User: What is the target, and where does the binder sit?

Model: The target is the energy transducer TonB from a Rhodothermaceae bacterium. Its site is an exposed strand edge, which an 84-residue minibinder pairs with through a strand of its own, flanked by helices. The structures and binding effects here are model predictions, so experiments might show something different.

User: Here are the sequences.

Target: MTRVLLLFSILVGTSACSTPQTIVSTTNDSEVLEGDELRDKMPELIGGIGGLQRHVNPRVCPYDGRVIVIFVVDENGNVTEPRVQQSLGDGCDQEAIRVMTEHAKFIPGQQHGRPIQVTMTLPIIFKKR

Starting binder: EEYEALAFLTPANYKKQKPQKEYLERLFYEMYLELVKEYDNKEYAIEDGYEYINMLKEDYNTEDENVKEVIKMLEDLVEKVKKQ

Predicted complex (target, then binder):
């Protein structure tokens, strides 16, 4: 955890040269609020991928392979229009759709500080162990 | 004997667009957490690590420096697991 946070912090520090002037850096928290062009954000799955993955029942999928679900995260963070983009088979496909419909909730994506719709995919790999 | 599900989240058409650095860093962190759950079974952790690497190579623009960095961090992680 701490290593991931350190890498994130270091990378943010090195991006200071993406701002136009050194004077811009004199405004600590104000700079962050002022330059919201830098703040386009992708949707974030509440509970993380691991949380969602725990709801997948692999027993309904008798195949090794990959199901890809394509869906829209709306401005409220809800999943809409989930559908199978890449099929593996009826049990697998239906389980992937069920999990997205029943368990997936997001913090919505943003552009210029405003919530937006974002189309996402979720590949699910089923494999025998 | 049961199938296991391994999932990850990808923006649609990400191969055609430059992924945000913050998003890729969060993606790596989630992949790392899932691999740590399997460290008791070294072979499974290695297998899943390579699967994550393959998915990044298939779904993302591998010429992007941030994508290259995430792939490299995953490769390094897999190598550490192999040495245990």
């Amino acid at each position: 955890m701490t290593r991931v946070l350190l890498l994130f912090s270091i990378l943010v520090g090195t991006s200071a040269c993406s701002t136009p002037q050194t004077i811009v850096s004199t405004t600590n928290d104000s700079e962050v609020l002022e330059g919201d062009e830098l703040r386009d954000k992708m949707p974030e799955l509440i509970g993380g991928i691991g949380g969602l993955q725990r709801h997948v029942n692999p027993r309904v999928c008798p195949y090794d392979g990959r199901v890809i679900v394509i869906f829209v995260v709306d401005e409220n963070g809800n999943v809409t229009e989930p559908r199978v983009q890449q099929s593996l088979g009826d049990g697998c496909d239906q389980e992937a759709i069920r999990v997205m419909t029943e368990h997936a909730k997001f913090i919505p994506g943003q552009q210029h500080g405003r919530p937006i719709q974002v189309t996402m995919t979720l590949p699910i790999i089923f494999k025998k162990r | 004997e049961e199938y296991e599900a391994l999932a990850f989240l990808t923006p649609a058409n990400y191969k055609k667009q430059k992924p945000q650095k913050e998003y890729l860093e969060r993606l790596f962190y989630e992949m790392y957490l899932e691999l740590v759950k399997e460290y008791d079974n070294k072979e499974y952790a290695i297998e899943d690590g390579y699967e994550y690497i393959n998915m990044l190579k298939e779904d993302y623009n591998t010429e992007d420096e941030n994508v290259k960095e995430v792939i490299k961090m995953l490769e390094d992680l897999v190598e550490k697991v192999k040495k245990q």

Each step alters the running best, initially this binder. If K37Q were adopted, would it be worth keeping?

Model: No, predicted binding declines. K37, on the binder's first helix, lies near the like-charged target R54. Glutamine might be expected to ease that repulsion, but the variant cannot be placed reliably, so contacts don't explain the decline.

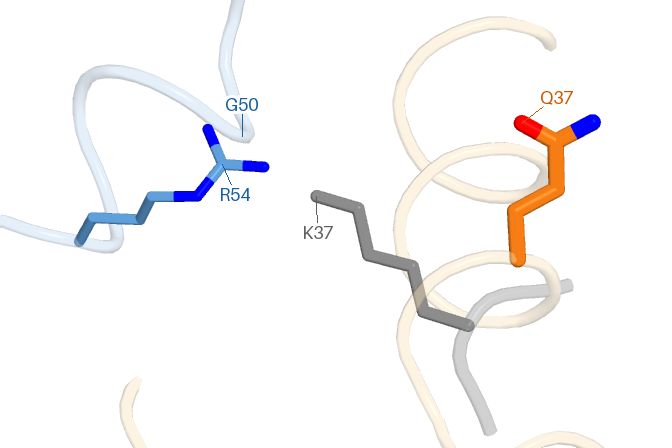
K37Q near target G50 and R54, with the old side chain gray, the new one orange and target residues blue. Throughout, dashed lines are the polar contacts of just the one model drawn; some don't hold up in repeat predictions, and the text doesn't count them.

User: Would the binder bind better or worse after Y23A?

Model: Worse, the predictions suggest. Y23, on the binder's first helix, rests against target M42. The alanine variant has no dependable pose, but it plausibly leaves that methionine uncovered.

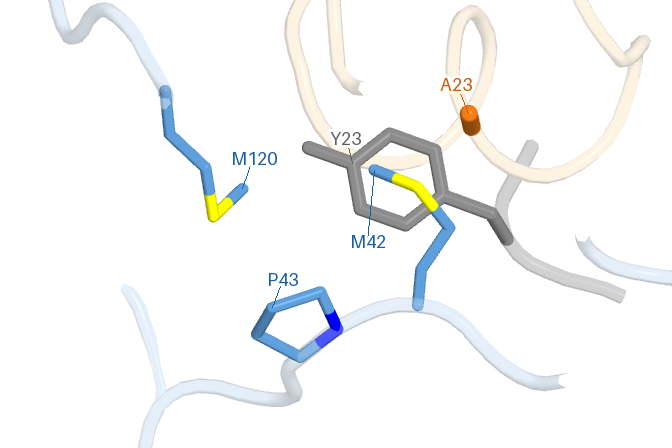
Y23A near target M42, P43 and M120.

User: How do Y23R and E51W together change affinity?

Model: They are predicted to lower it greatly. Binder Y23 touches target M42, while E51, on the binder's second helix, touches target I125. Where the replacements would lie is uncertain, and neither can be blamed alone.

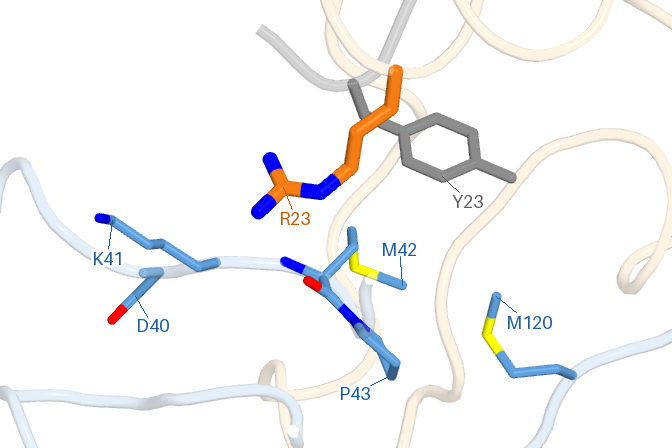
Y23R, overlaid on the earlier pose, near target D40, M42 and M120.

User: Would F8R be worth keeping?

Model: No, modelled binding weakens. F8, on the binder's strand, pairs its backbone with target P123 and leans against that proline. Charged arginine probably suits this nonpolar surface less well, though its placement is unresolved.

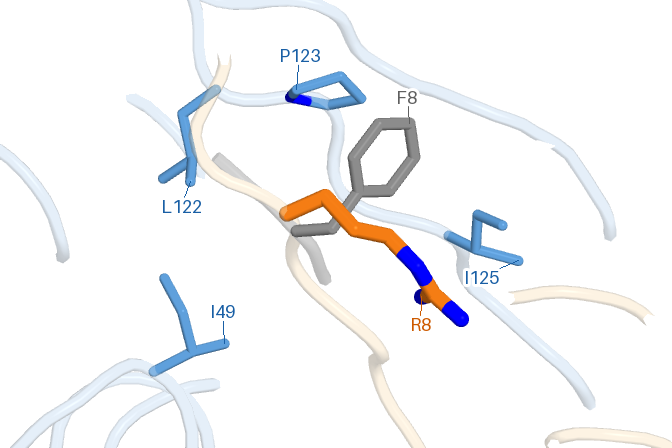
F8R near target L122, P123 and I125.

User: Would binding be better or worse after A7V and T10I?

Model: Far better, as predicted, and this becomes the running best. Both substitutions lie on the binder's strand. Valine keeps alanine's backbone hydrogen bond to target Q53 and adds packing against target I49, Q53, L122 and I124, apparently filling a largely hydrophobic pocket. Isoleucine keeps the backbone bonds to target T121 and reaches P123.

The binder also shifts, its E51 gaining a salt bridge to target K127 and its E38 losing one to target R129. This step alone cannot divide the credit.

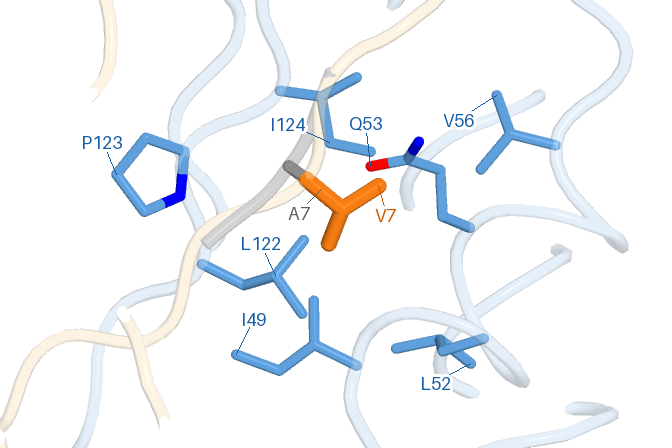
A7V near target I49, Q53, L122 and I124.

User: How does F8D change affinity?

Model: It sharply lowers predicted affinity. In the running best, binder F8 covers target P123 and I125. No trustworthy pose emerges with aspartate, which is probably too short and too polar to replace the ring.

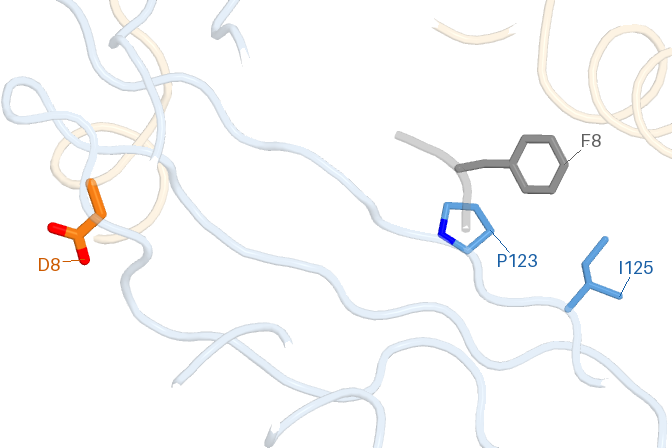
F8D, overlaid on the earlier pose, near target P123 and I125.

User: If Y44W and D59F were adopted, would they be worth keeping?

Model: Yes, predicted binding improves greatly, and both join the running best. They sit on the binder's second helix. Tryptophan lies against target R129 as tyrosine does, and adds a backbone hydrogen bond to it. Aspartate only grazes target R66, whereas phenylalanine rests against it. Broad rings can stack on arginine, which may explain the pair's gain.

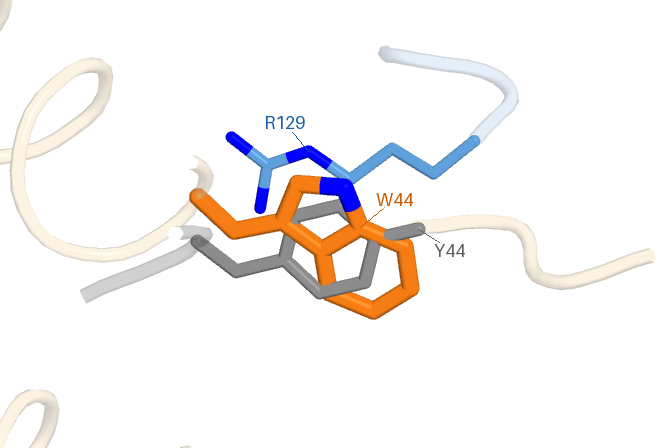
Y44W beside target R129.

User: Would the binder do better or worse with F8W and Y23F?

Model: Far worse, by prediction. The new rings keep the old contacts, binder W8 with target P123 and I125, and binder F23 with target M42. Elsewhere, binder P11, M31 and Y39 lose contacts with target M120, G50 and R129, respectively. The local contacts don't explain so large a drop.

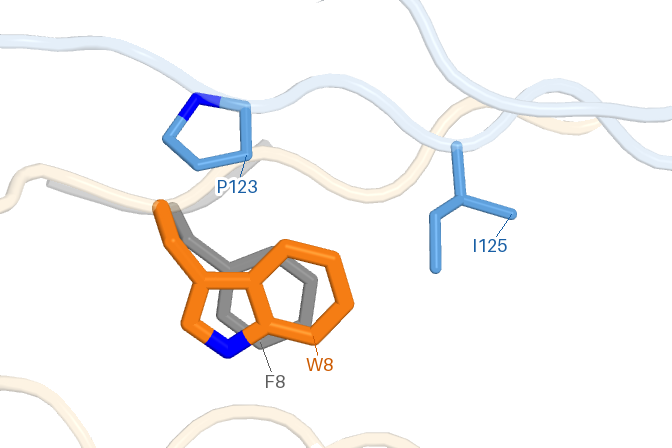
F8W near target P123 and I125.

User: How does W44Y change affinity?

Model: It lowers computed affinity, so tryptophan stays. Tyrosine makes the same kinds of contact with target R129, but packing along the binder's strand rearranges, with gains and losses that include binder F8 leaving target I125. This reversal shows that W44 contributes in its own right, perhaps through its broader ring.

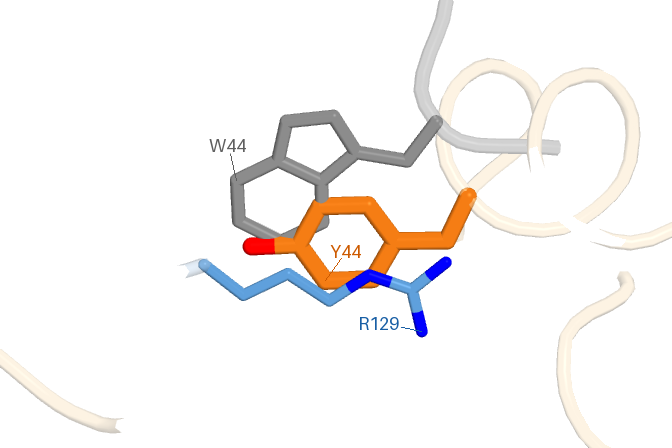
W44Y beside target R129.

User: Would F8R with M31A be worth adopting?

Model: No, predicted binding falls steeply. Arginine preserves the backbone pairing but gives up phenylalanine's packing against target P123 and I125. On the binder's first helix, alanine loses methionine's hold on target I49 and G50. Both losses of nonpolar contact may matter.

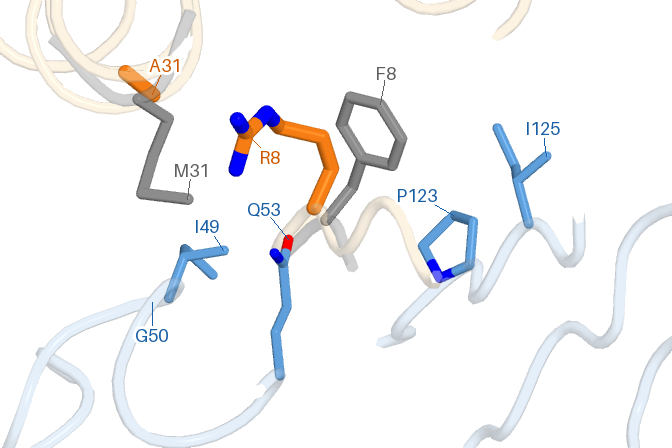
F8R and M31A near target I49, G50, P123 and I125.

User: Would binding be better or worse after I10T?

Model: Better, according to the predictions, so threonine returns in the running best. It retains isoleucine's backbone bonds and contact with target P123, while its hydroxyl hydrogen-bonds to the backbone and side chain of target T121. That probably explains the gain, and suggests that A7V drives the earlier paired improvement.

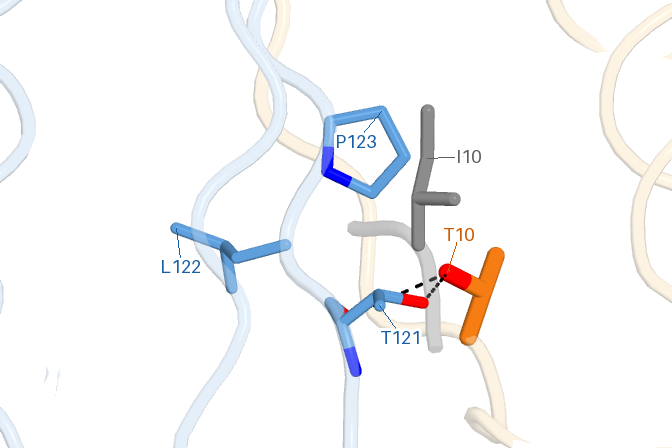
I10T near target T121, L122 and P123.

User: How do V7I and M31P change affinity?

Model: They are expected to lower it. Isoleucine keeps valine's contacts and also reaches target L52 and V56. Proline still touches target I49 but loses G50, and binder F59 comes off target R66. Proline may strain the binder's helix, or isoleucine may crowd the pocket; this step cannot distinguish them.

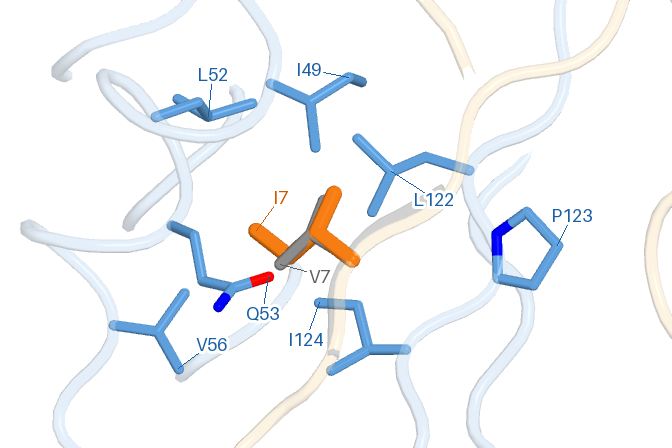
V7I near target I49, L52, V56 and I124.

User: If E47K were adopted, would it be worth keeping?

Model: No, modelled binding declines. E47, on the binder's second helix, forms a salt bridge with target R129. Lysine finds no lasting partner, and the binder shifts. A positive charge probably fits poorly beside the target's basic end.

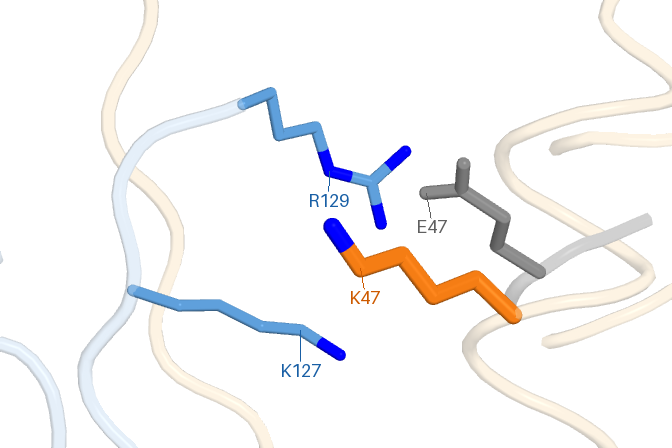
E47K near target K127 and R129.

User: Would the binder bind better or worse after E4Y and A12K?

Model: Neither, predicted binding is similar, and the running best stands. On the binder's strand, tyrosine trades a salt bridge with target R129 for packing against target K127 and R129. In the following loop, lysine touches target I70 instead of M120 and stays against T119. Both keep their backbone pairing, and the exchanges may roughly cancel.

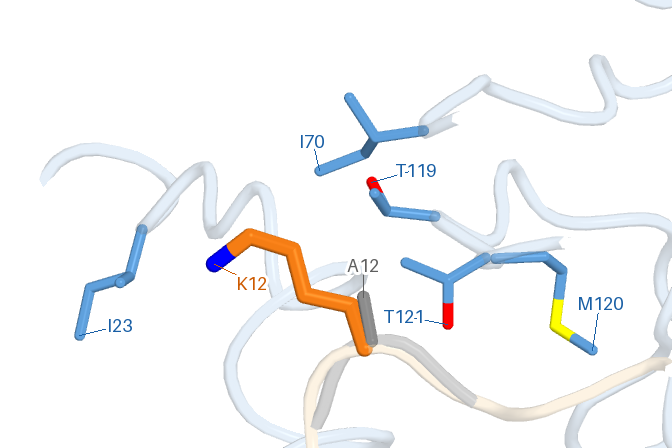
A12K near target I70, T119 and M120.

User: How do A5G and T10S change affinity?

Model: They reduce it greatly in the predictions. Binder A5 nestles against target V56 and F126, while binder T10 bonds to target T121 and touches P123. Each substitution removes a methyl group, possibly costing packing and loosening the strand, but the resulting pose is too uncertain to tell.

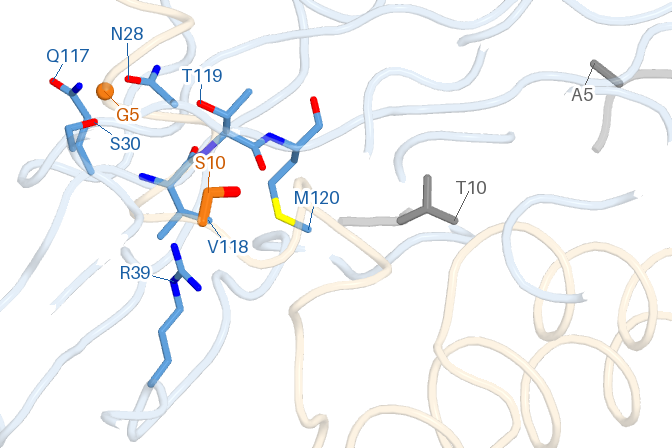
T10S and A5G, overlaid on the earlier pose, with target R39, V118, T119 and M120.

User: Would T10H with W44T be worth keeping?

Model: No, computed binding is much weaker. Histidine keeps the backbone pairing with target T121 but loses threonine's other hydrogen bonds there. Binder T44 still touches target R129, without tryptophan's ring or backbone bond, and the binder moves. Either substitution could contribute.

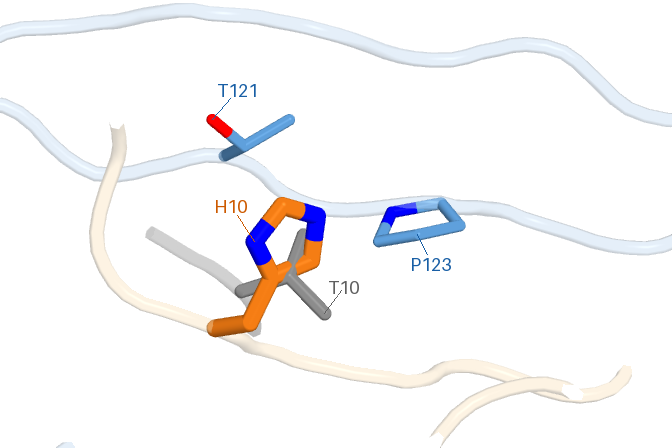
T10H near target T121 and P123, with the old binder overlaid on the new pose.

User: Would binding be better or worse after K16I and E51D?

Model: Neither, it is predicted to be similar, so they are not carried forward. In the binder's loop, isoleucine loses lysine's salt bridge to target E31 and contact with V32. Aspartate keeps glutamate's contact with target I125 and salt bridge to K127, which binder E47 now also bridges. The loop contacts may be dispensable, or their loss offset.

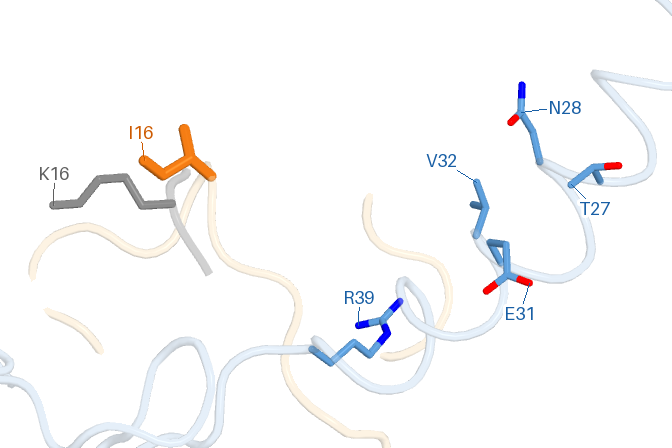
K16I near target T27, E31 and V32.

User: How does L9P change affinity?

Model: It lowers predicted affinity severely. L9, on the binder's strand, sits among target F106, M120 and L122. Proline touches target I49 and L122 in a shifted pose, and binder V7 and F8 lose some packing. With its constrained backbone and no amide hydrogen, proline probably distorts the strand as well as underfilling the site.

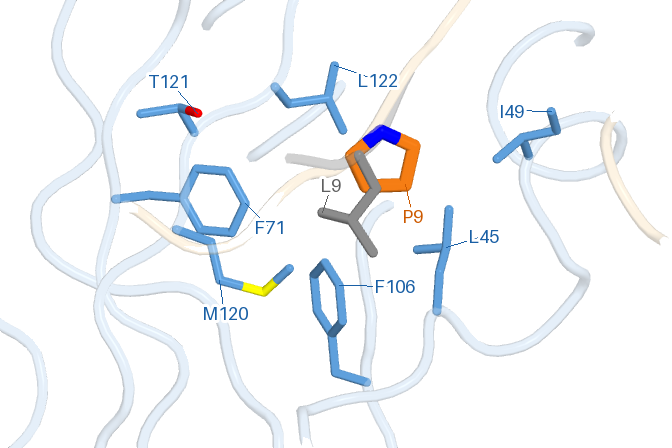
L9P near target I49, F106, M120 and L122.

User: Which design comes out best overall?

Model: The one carrying A7V, Y44W and D59F, with threonine restored at binder position 10. It is predicted to bind far better than the start, with a confidently modelled interface.

Final binder: EEYEALVFLTPANYKKQKPQKEYLERLFYEMYLELVKEYDNKEWAIEDGYEYINMLKEFYNTEDENVKEVIKMLEDLVEKVKKQ

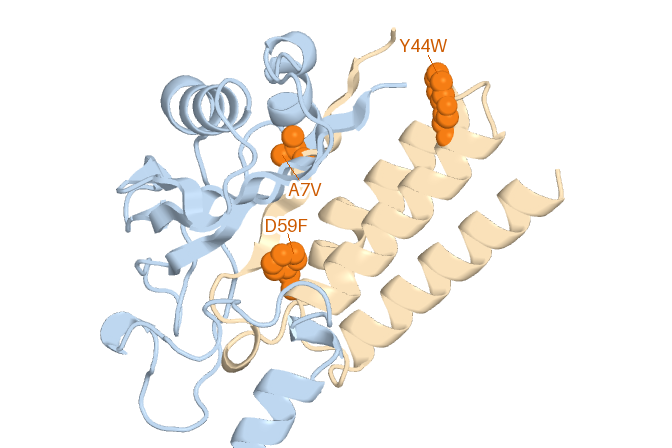
The final complex, with the target pale blue, the binder pale orange and side chains that differ from the start as orange spheres.

User: What does this target want from a binder?

Model: The predictions favor a strand paired along target T119 to R129, with nonpolar side chains covering the neighboring surface. That means valine at binder position 7, phenylalanine at 8 and leucine at 9, followed by threonine at 10 to hydrogen-bond with target T121.

On the helices, they favor binder Y23 against target M42, and binder W44 and an acidic residue at 47 beside target R129. Binder A5, M31 and F59 also supply packing, though their individual effects are not isolated. Binder positions 4, 12 and 16 appear more tolerant, judging from paired substitutions.

The predictions argue against charge at binder position 8, proline at 9, smaller side chains at 23 or 44, and lysine at 47. They also favor keeping binder K37 over glutamine, a reminder that removing an apparent repulsion need not help.